Designing a helical minibinder against a DUF2513 protein

This site asks a binder to cover greasy side chains that lie among charged ones. On the DUF2513 domain-containing protein from Alteromonadales, phenylalanine, leucine and methionine share a mostly helical surface with lysines and acids, and burying a charge without a partner usually costs energy.

Target sequence: MKIDLEFYKSLFSAFLESESAHITYKDLIESGVEVGIEDNLNEKFIFHMQLCIDNDLITNEKQECYNLESLGIGSNKSNRYIIDVSMRLSQKGHDFAATLNNKEVFDKLKSEFKDMPFKTIFDGGQKLLNHFLKKRMDVLLAE

The starting binder, 64 residues long: SLEERLDALEDKLIELLDQLFDAKEEAGKHDTPKTRRRIRRLRREIDEVKAEIREVEEEIREEQ

Structure prediction before any mutation:
Amino acid sequence: MKIDLEFYKSLFSAFLESESAHITYKDLIESGVEVGIEDNLNEKFIFHMQLCIDNDLITNEKQECYNLESLGIGSNKSNRYIIDVSMRLSQKGHDFAATLNNKEVFDKLKSEFKDMPFKTIFDGGQKLLNHFLKKRMDVLLAE
Amino acid sequence: SLEERLDALEDKLIELLDQLFDAKEEAGKHDTPKTRRRIRRLRREIDEVKAEIREVEEEIREEQ
């Protein structure tokens, strides 16, 4: 399965729009994130959450997040299930969200970076954001 | 090091993308054979850099 940046924008927006320090799966569902249901979780959601864990973007209340179970997603032989846990963005997660919420950066990530490894998508987003901020500052200072 | 090479390749990619964005904007105003050749050249260079990034990323992963 390939990375879907529109899905990530939706997912990270749910964290940013919350007035609470932590959010739950109920909050994600209410925000329109396609989580799925117990015994039939959305495979796109699972894939993207695993990448968030792999890359330290989302963590639990204790900052002890190293697998899906740490975020309340368990499995048995036939089924996956959700235990309601409190989640938050890490600092790296906030940095990634900033690139998803800058329209010019986000559009360029979708057009030029969607097929790159996640590290390159992340690094590219940070570099694009910094590039456009520096370019804007240079214009303002030249006046 | 491989991390330094990766960072340099990413910087080059951003520079080439900025040039591509400028070239596409110029072509929107003045669509000529010259502007089309510039866009094609930049696309090739960008694709080559992306391929090198993938290779370096794989090498870094293999050394971990």

All structures here are computed, and each effect on binding is a judgment drawn from a model's rating of the interface, with nothing measured. Residues numbered above 100 belong to the target, and all others to the binder, which presents two helices to the site.

The first mutant swaps Asp7 to Ala and Arg43 to His, and is predicted to bind much more weakly than the starting design. Asp7, on the first helix, forms a salt bridge with the target's Lys127, and Arg43, on the second, forms one with Glu112. Alanine only grazes the lysine and histidine finds no lasting partner, so the lost charge pairs are the likely cost.

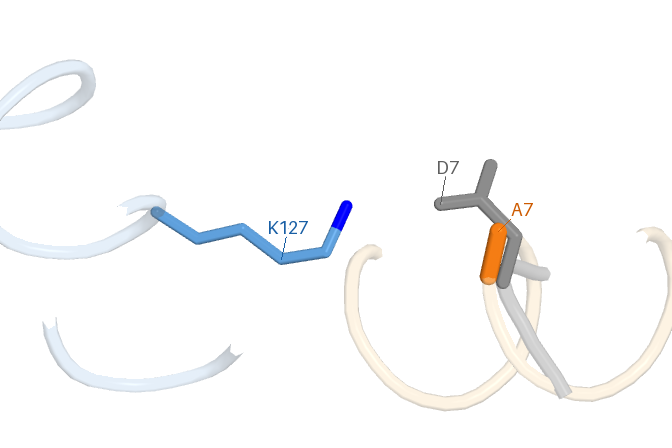
Asp7 to Ala beside Lys127, with the old side chain gray, the new one orange and the target's residues blue. Dashes in these pictures mark polar contacts in a single prediction; the text follows the consensus of the predictions, so the two can differ.

Swapping Leu6 to Phe and Glu57 to Ala gives a mutant that ranks lower than the starting design. Phenylalanine lies against Lys119 as leucine does. On the second helix, Glu57 rests on Pro117 and Lys119 and hydrogen bonds to Thr120, whereas alanine just brushes the proline. Leaving Thr120 without that partner may explain the drop.

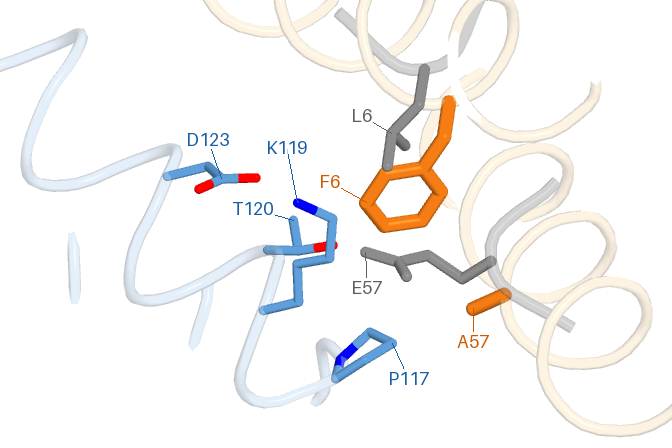
Leu6 to Phe and Glu57 to Ala, with Pro117, Lys119, Thr120 and Asp123.

With Leu6 to Tyr and Glu57 to Asp, the binder is predicted to bind more tightly. The shorter acid keeps only the Pro117 contact, but tyrosine stays against Lys119 and takes over hydrogen bonding to Thr120. Its hydroxyl, which phenylalanine lacks, is a plausible reason, although position 57 also differs between these mutants. Both swaps are carried forward in the best design so far.

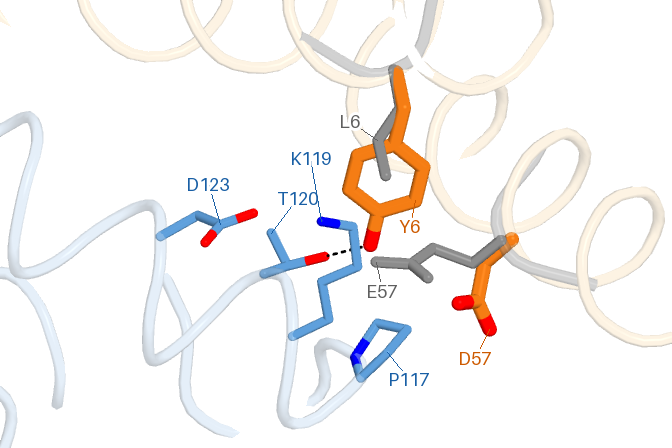
Leu6 to Tyr and Glu57 to Asp, with Pro117, Lys119, Thr120 and Asp123.

The calculation strongly disfavors Glu10 to Val with Arg54 to Asn. Valine removes an acid from beside the target's Asp123, which might seem helpful, but retains contact only with Lys127, and Asp7 loses its bridge to that lysine. Asparagine gives up the close fit of Arg54 against Met116. Both replacements may be too short.

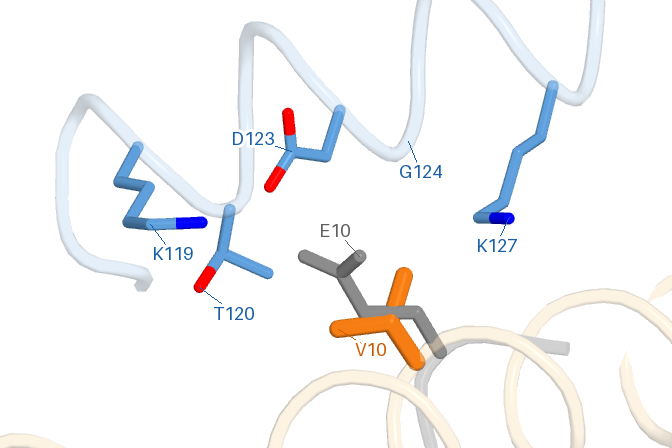
Glu10 to Val, near Thr120, Asp123 and Lys127.

Asp7 to Glu with Leu17 to Phe ranks far lower than the best design so far. Glutamate keeps the charge yet loses the Lys127 salt bridge, suggesting that side-chain length matters here. Phenylalanine meets Glu112 and Phe113 just as leucine does, so its bulk wins no new partner.

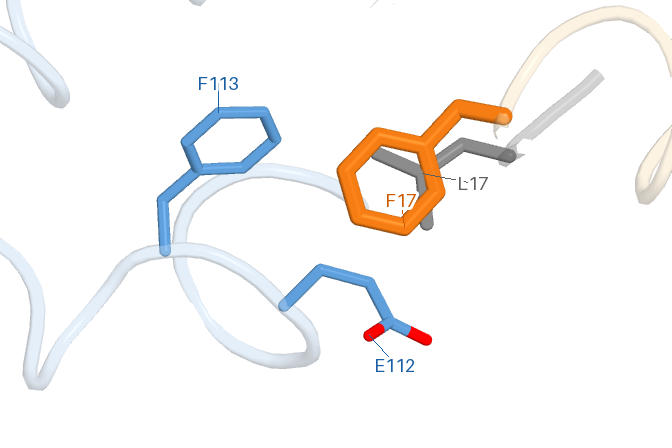
Leu17 to Phe, facing Glu112 and Phe113.

A mutant carrying Leu20 to Ile and Lys50 to His is predicted to bind more weakly. Leu20 only skims Glu112, and isoleucine loses even that. Histidine preserves the lysine's hydrogen bond to the Glu112 backbone and its contact with Met116, but not its salt bridge to Glu112. Arg54 also slips off Met116, so several small losses may add up.

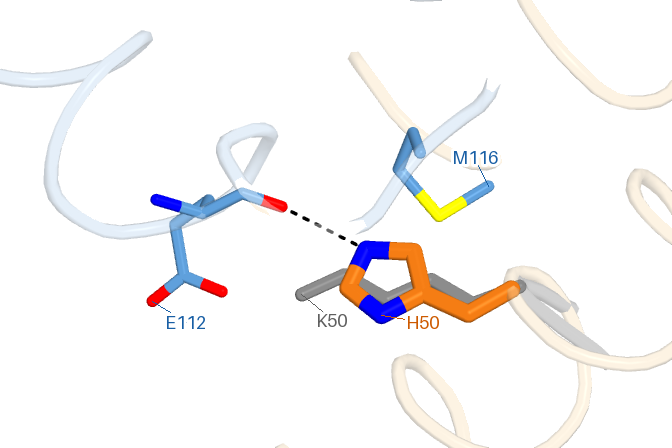
Lys50 to His, beside Glu112 and Met116.

Glu10 to Met together with Phe21 to Leu is disfavored. Methionine adds Phe113 and Thr120 to the glutamate's neighbors, while Tyr6 shifts its hydrogen bond to Asp123 and Asp57 picks up Thr120. Further along the first helix, leucine hardly reaches Lys108, which the Phe21 ring lies against. The missing ring may outweigh what methionine adds.

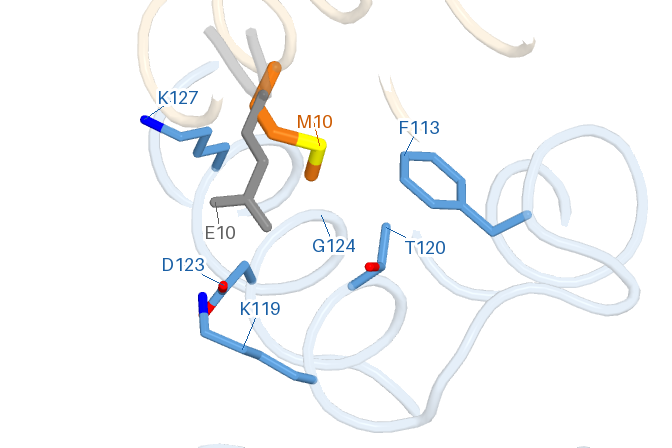
Glu10 to Met, among Phe113, Thr120, Asp123 and Lys127.

The mutant with Leu17 to Thr and Asp18 to Leu ranks higher. Threonine keeps Glu112 and Phe113 and adds Lys108. Leu18 trades the aspartate's hydrogen bond to His131 and salt bridge to Lys135 for nonpolar contact with Lys108, Leu128 and His131. Ile14 now reaches Phe113 and Leu20 settles against Glu112, which suggests a snugger fit of the first helix. Both swaps join the best design so far, and their shares of the gain cannot be separated.

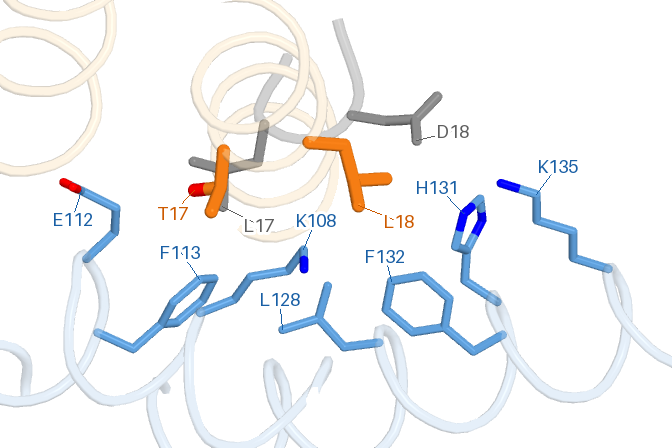
Leu17 to Thr and Asp18 to Leu, with Lys108, Glu112, Phe113, Leu128, His131 and Lys135.

Weaker binding is predicted for Phe21 to His with Arg43 to Leu. In the updated design Phe21 covers Asp107, Lys108 and Ser111. Histidine hydrogen bonds to Lys108 and touches Phe132 but leaves the other two, and leucine cannot replace the arginine's salt bridge to Glu112. Asp7 and Glu10, which now both pair with Lys127, turn to Lys119 in this mutant.

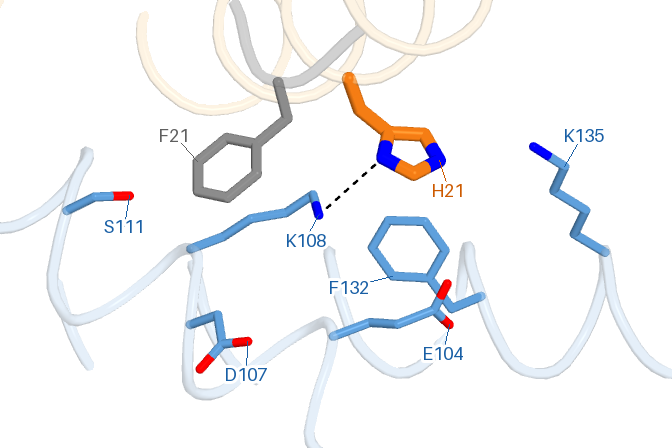
Phe21 to His, near Asp107, Lys108, Ser111 and Phe132.

Lys50 to Arg and Asp57 to Glu, both conservative swaps, together rank lower. Lys50 bridges Glu112 and Asp115 and hydrogen bonds to the Glu112 backbone. Arginine keeps Asp115 and Met116 but lets go of Glu112, and Arg54 loses its own bridge to Asp115. Glu57 touches Pro117 as aspartate does, with no visible gain from its length.

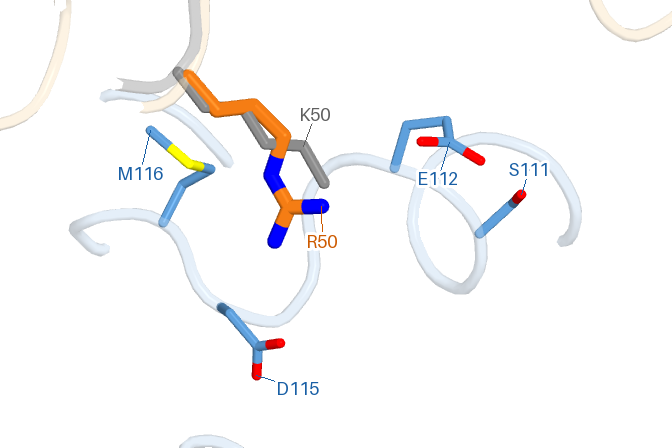
Lys50 to Arg, with Glu112, Asp115 and Met116.

Ile14 to Val with Lys50 to Glu ranks about level with the best design so far, and is not carried forward. Valine keeps the isoleucine's contacts with Phe113, Lys127 and Leu128. Glutamate still lies against Met116, but forfeits the lysine's polar bonds and sits near Glu112, another acid. The contacts do not explain this tolerance, which cautions against treating the Lys50 salt bridges as essential.

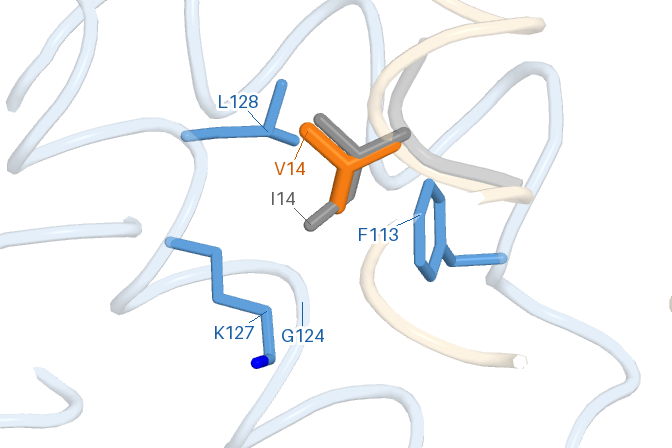
Ile14 to Val, against Phe113, Lys127 and Leu128.

The calculation disfavors Thr17 to Val with Arg54 to Asn. Valine has the shape of threonine without the hydroxyl, and loses Lys108. Arg54 lies along Met116 and binds Asp115 through both side chain and backbone, a loop that asparagine only skims. Asp7 and Glu10 again move from Lys127 to Lys119.

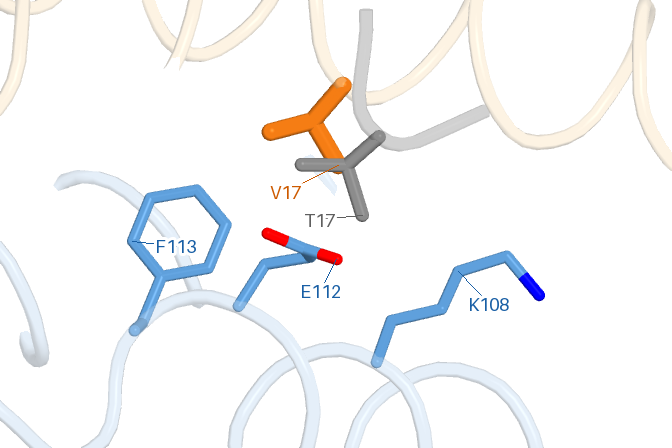
Thr17 to Val, near Lys108, Glu112 and Phe113.

Leu13 to Tyr with Arg54 to Gly is predicted to bind far more weakly. Tyrosine keeps the leucine's contact with Phe113, reaches Met116 and hydrogen bonds to the Glu112 backbone. Glycine, however, abandons the Asp115 loop and tends to destabilize helices. The same two acids also leave Lys127, so the ring's extra contacts may come at the price of a shifted fit.

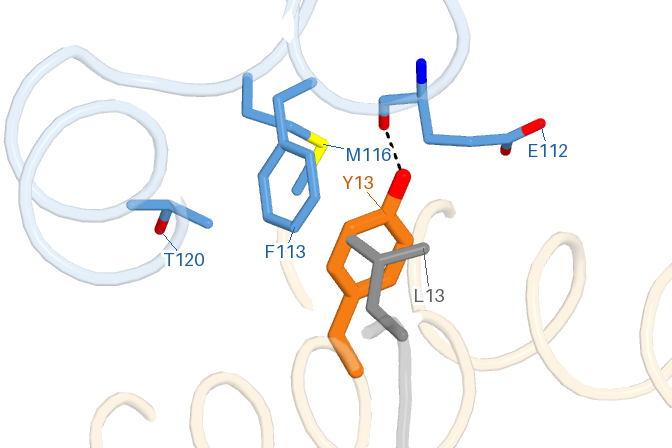
Leu13 to Tyr, with Glu112, Phe113, Met116 and Thr120.

A lower rank follows from Leu13 to Phe with Glu45 to Gln. Neither side chain at position 45 has lasting contact with the target, which points toward position 13. Phenylalanine extends beyond Phe113 to Met116 and Thr120, yet Asp7 and Glu10 once more exchange Lys127 for Lys119. A ring here may be too bulky for the original seating.

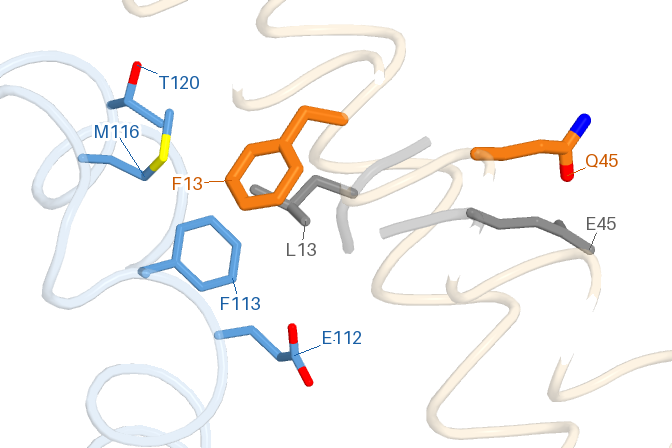
Leu13 to Phe and Glu45 to Gln, with Glu112, Phe113, Met116 and Thr120.

Asp7 to Met with Ile14 to Ser is predicted to weaken binding. Methionine loses the aspartate's salt bridge and backbone hydrogen bond with Lys127. Serine still touches that lysine but no longer meets Phe113 or Leu128, probably because it lacks the nonpolar bulk that isoleucine and valine supply.

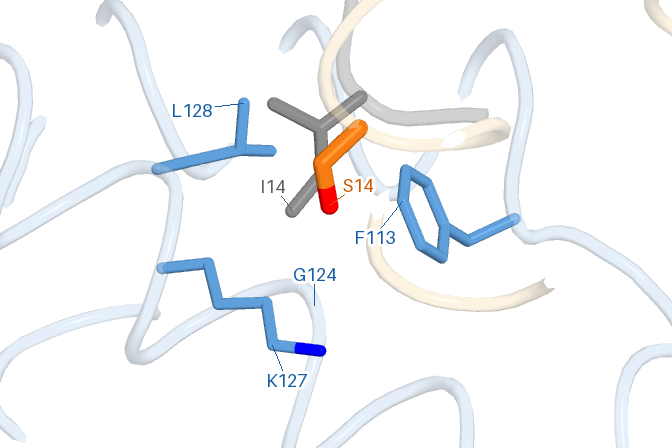
Ile14 to Ser, near Phe113, Lys127 and Leu128.

Glu10 to Asp with Asp57 to Glu is heavily disfavored. The shorter Asp10 hydrogen bonds to Thr120 and stays near the negative Asp123, but loses the Lys127 salt bridge that presumably offsets this repulsion. Asp7 leaves Lys127 too, while Glu57 again touches only Pro117.

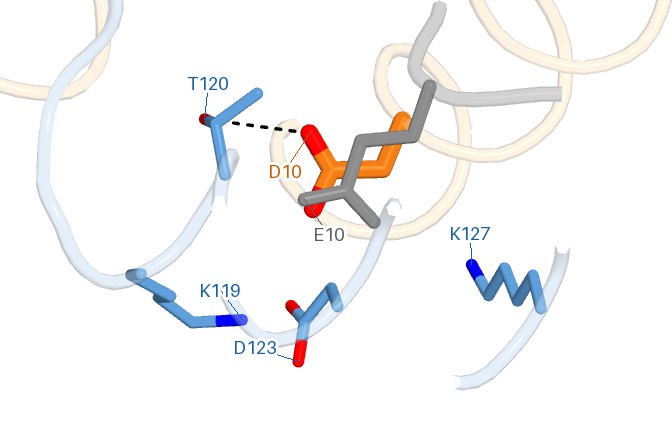
Glu10 to Asp, with Thr120, Asp123 and Lys127.

Predicted binding is essentially unchanged by Glu10 to Met with Asp57 to Leu, and neither swap is kept. Methionine lies along Thr120, Asp123 and Lys127, shedding both the repulsion and the salt bridge, perhaps an even trade. Leucine adds Lys119 to the Pro117 contact. This result also fits the idea that Phe21 to Leu held back the earlier methionine mutant.

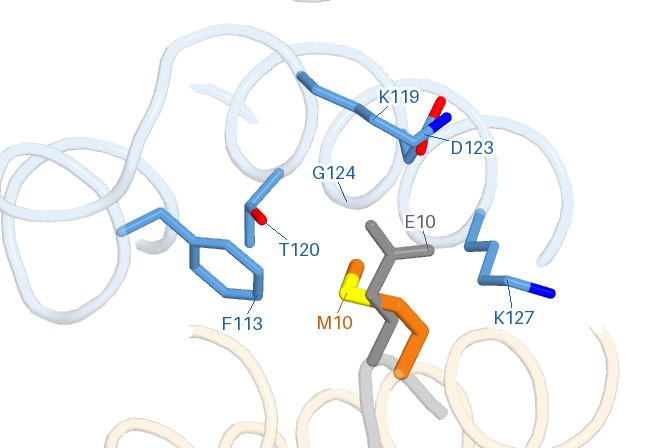
Glu10 to Met, with Thr120, Asp123 and Lys127.

The best design overall combines Leu6 to Tyr, Glu57 to Asp, Leu17 to Thr and Asp18 to Leu. It ranks far higher than the start, and its interface is predicted with confidence.

Final sequence: SLEERYDALEDKLIELTLQLFDAKEEAGKHDTPKTRRRIRRLRREIDEVKAEIREVDEEIREEQ

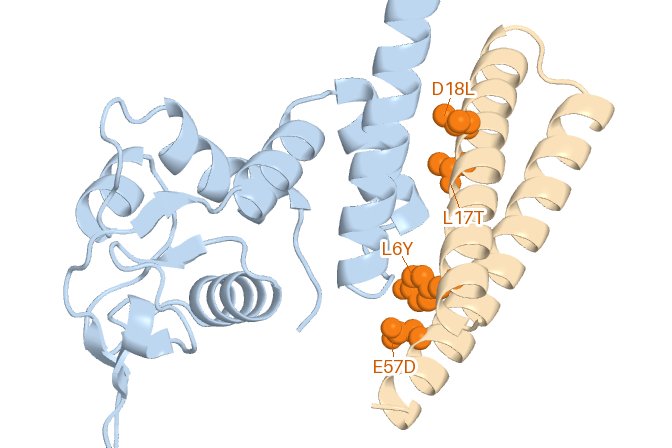
The whole final complex, with the target pale blue, the binder pale orange and the side chains that differ from the start as orange spheres.

Since the swaps come in pairs, preferences at single positions remain inferences. On the first helix, the predictions favor aliphatic side chains over the target's Phe113 and Leu128: leucine at 13 and 18, and isoleucine or valine at 14. They also favor a small threonine at 17, phenylalanine at 21 against Lys108, and tyrosine at 6 to reach Thr120. Lys127 is best met by aspartate at 7 and a long side chain at 10, either glutamate or methionine.

On the second helix, the predictions favor arginine at 43 for Glu112 and at 54 for Asp115 and Met116. Lysine at 50 and aspartate at 57 suit the site, with some latitude at both. The changes to avoid are rings at 13 or 17, serine at 14, short side chains at 10 or 54, and swaps that pull Asp7 away from Lys127.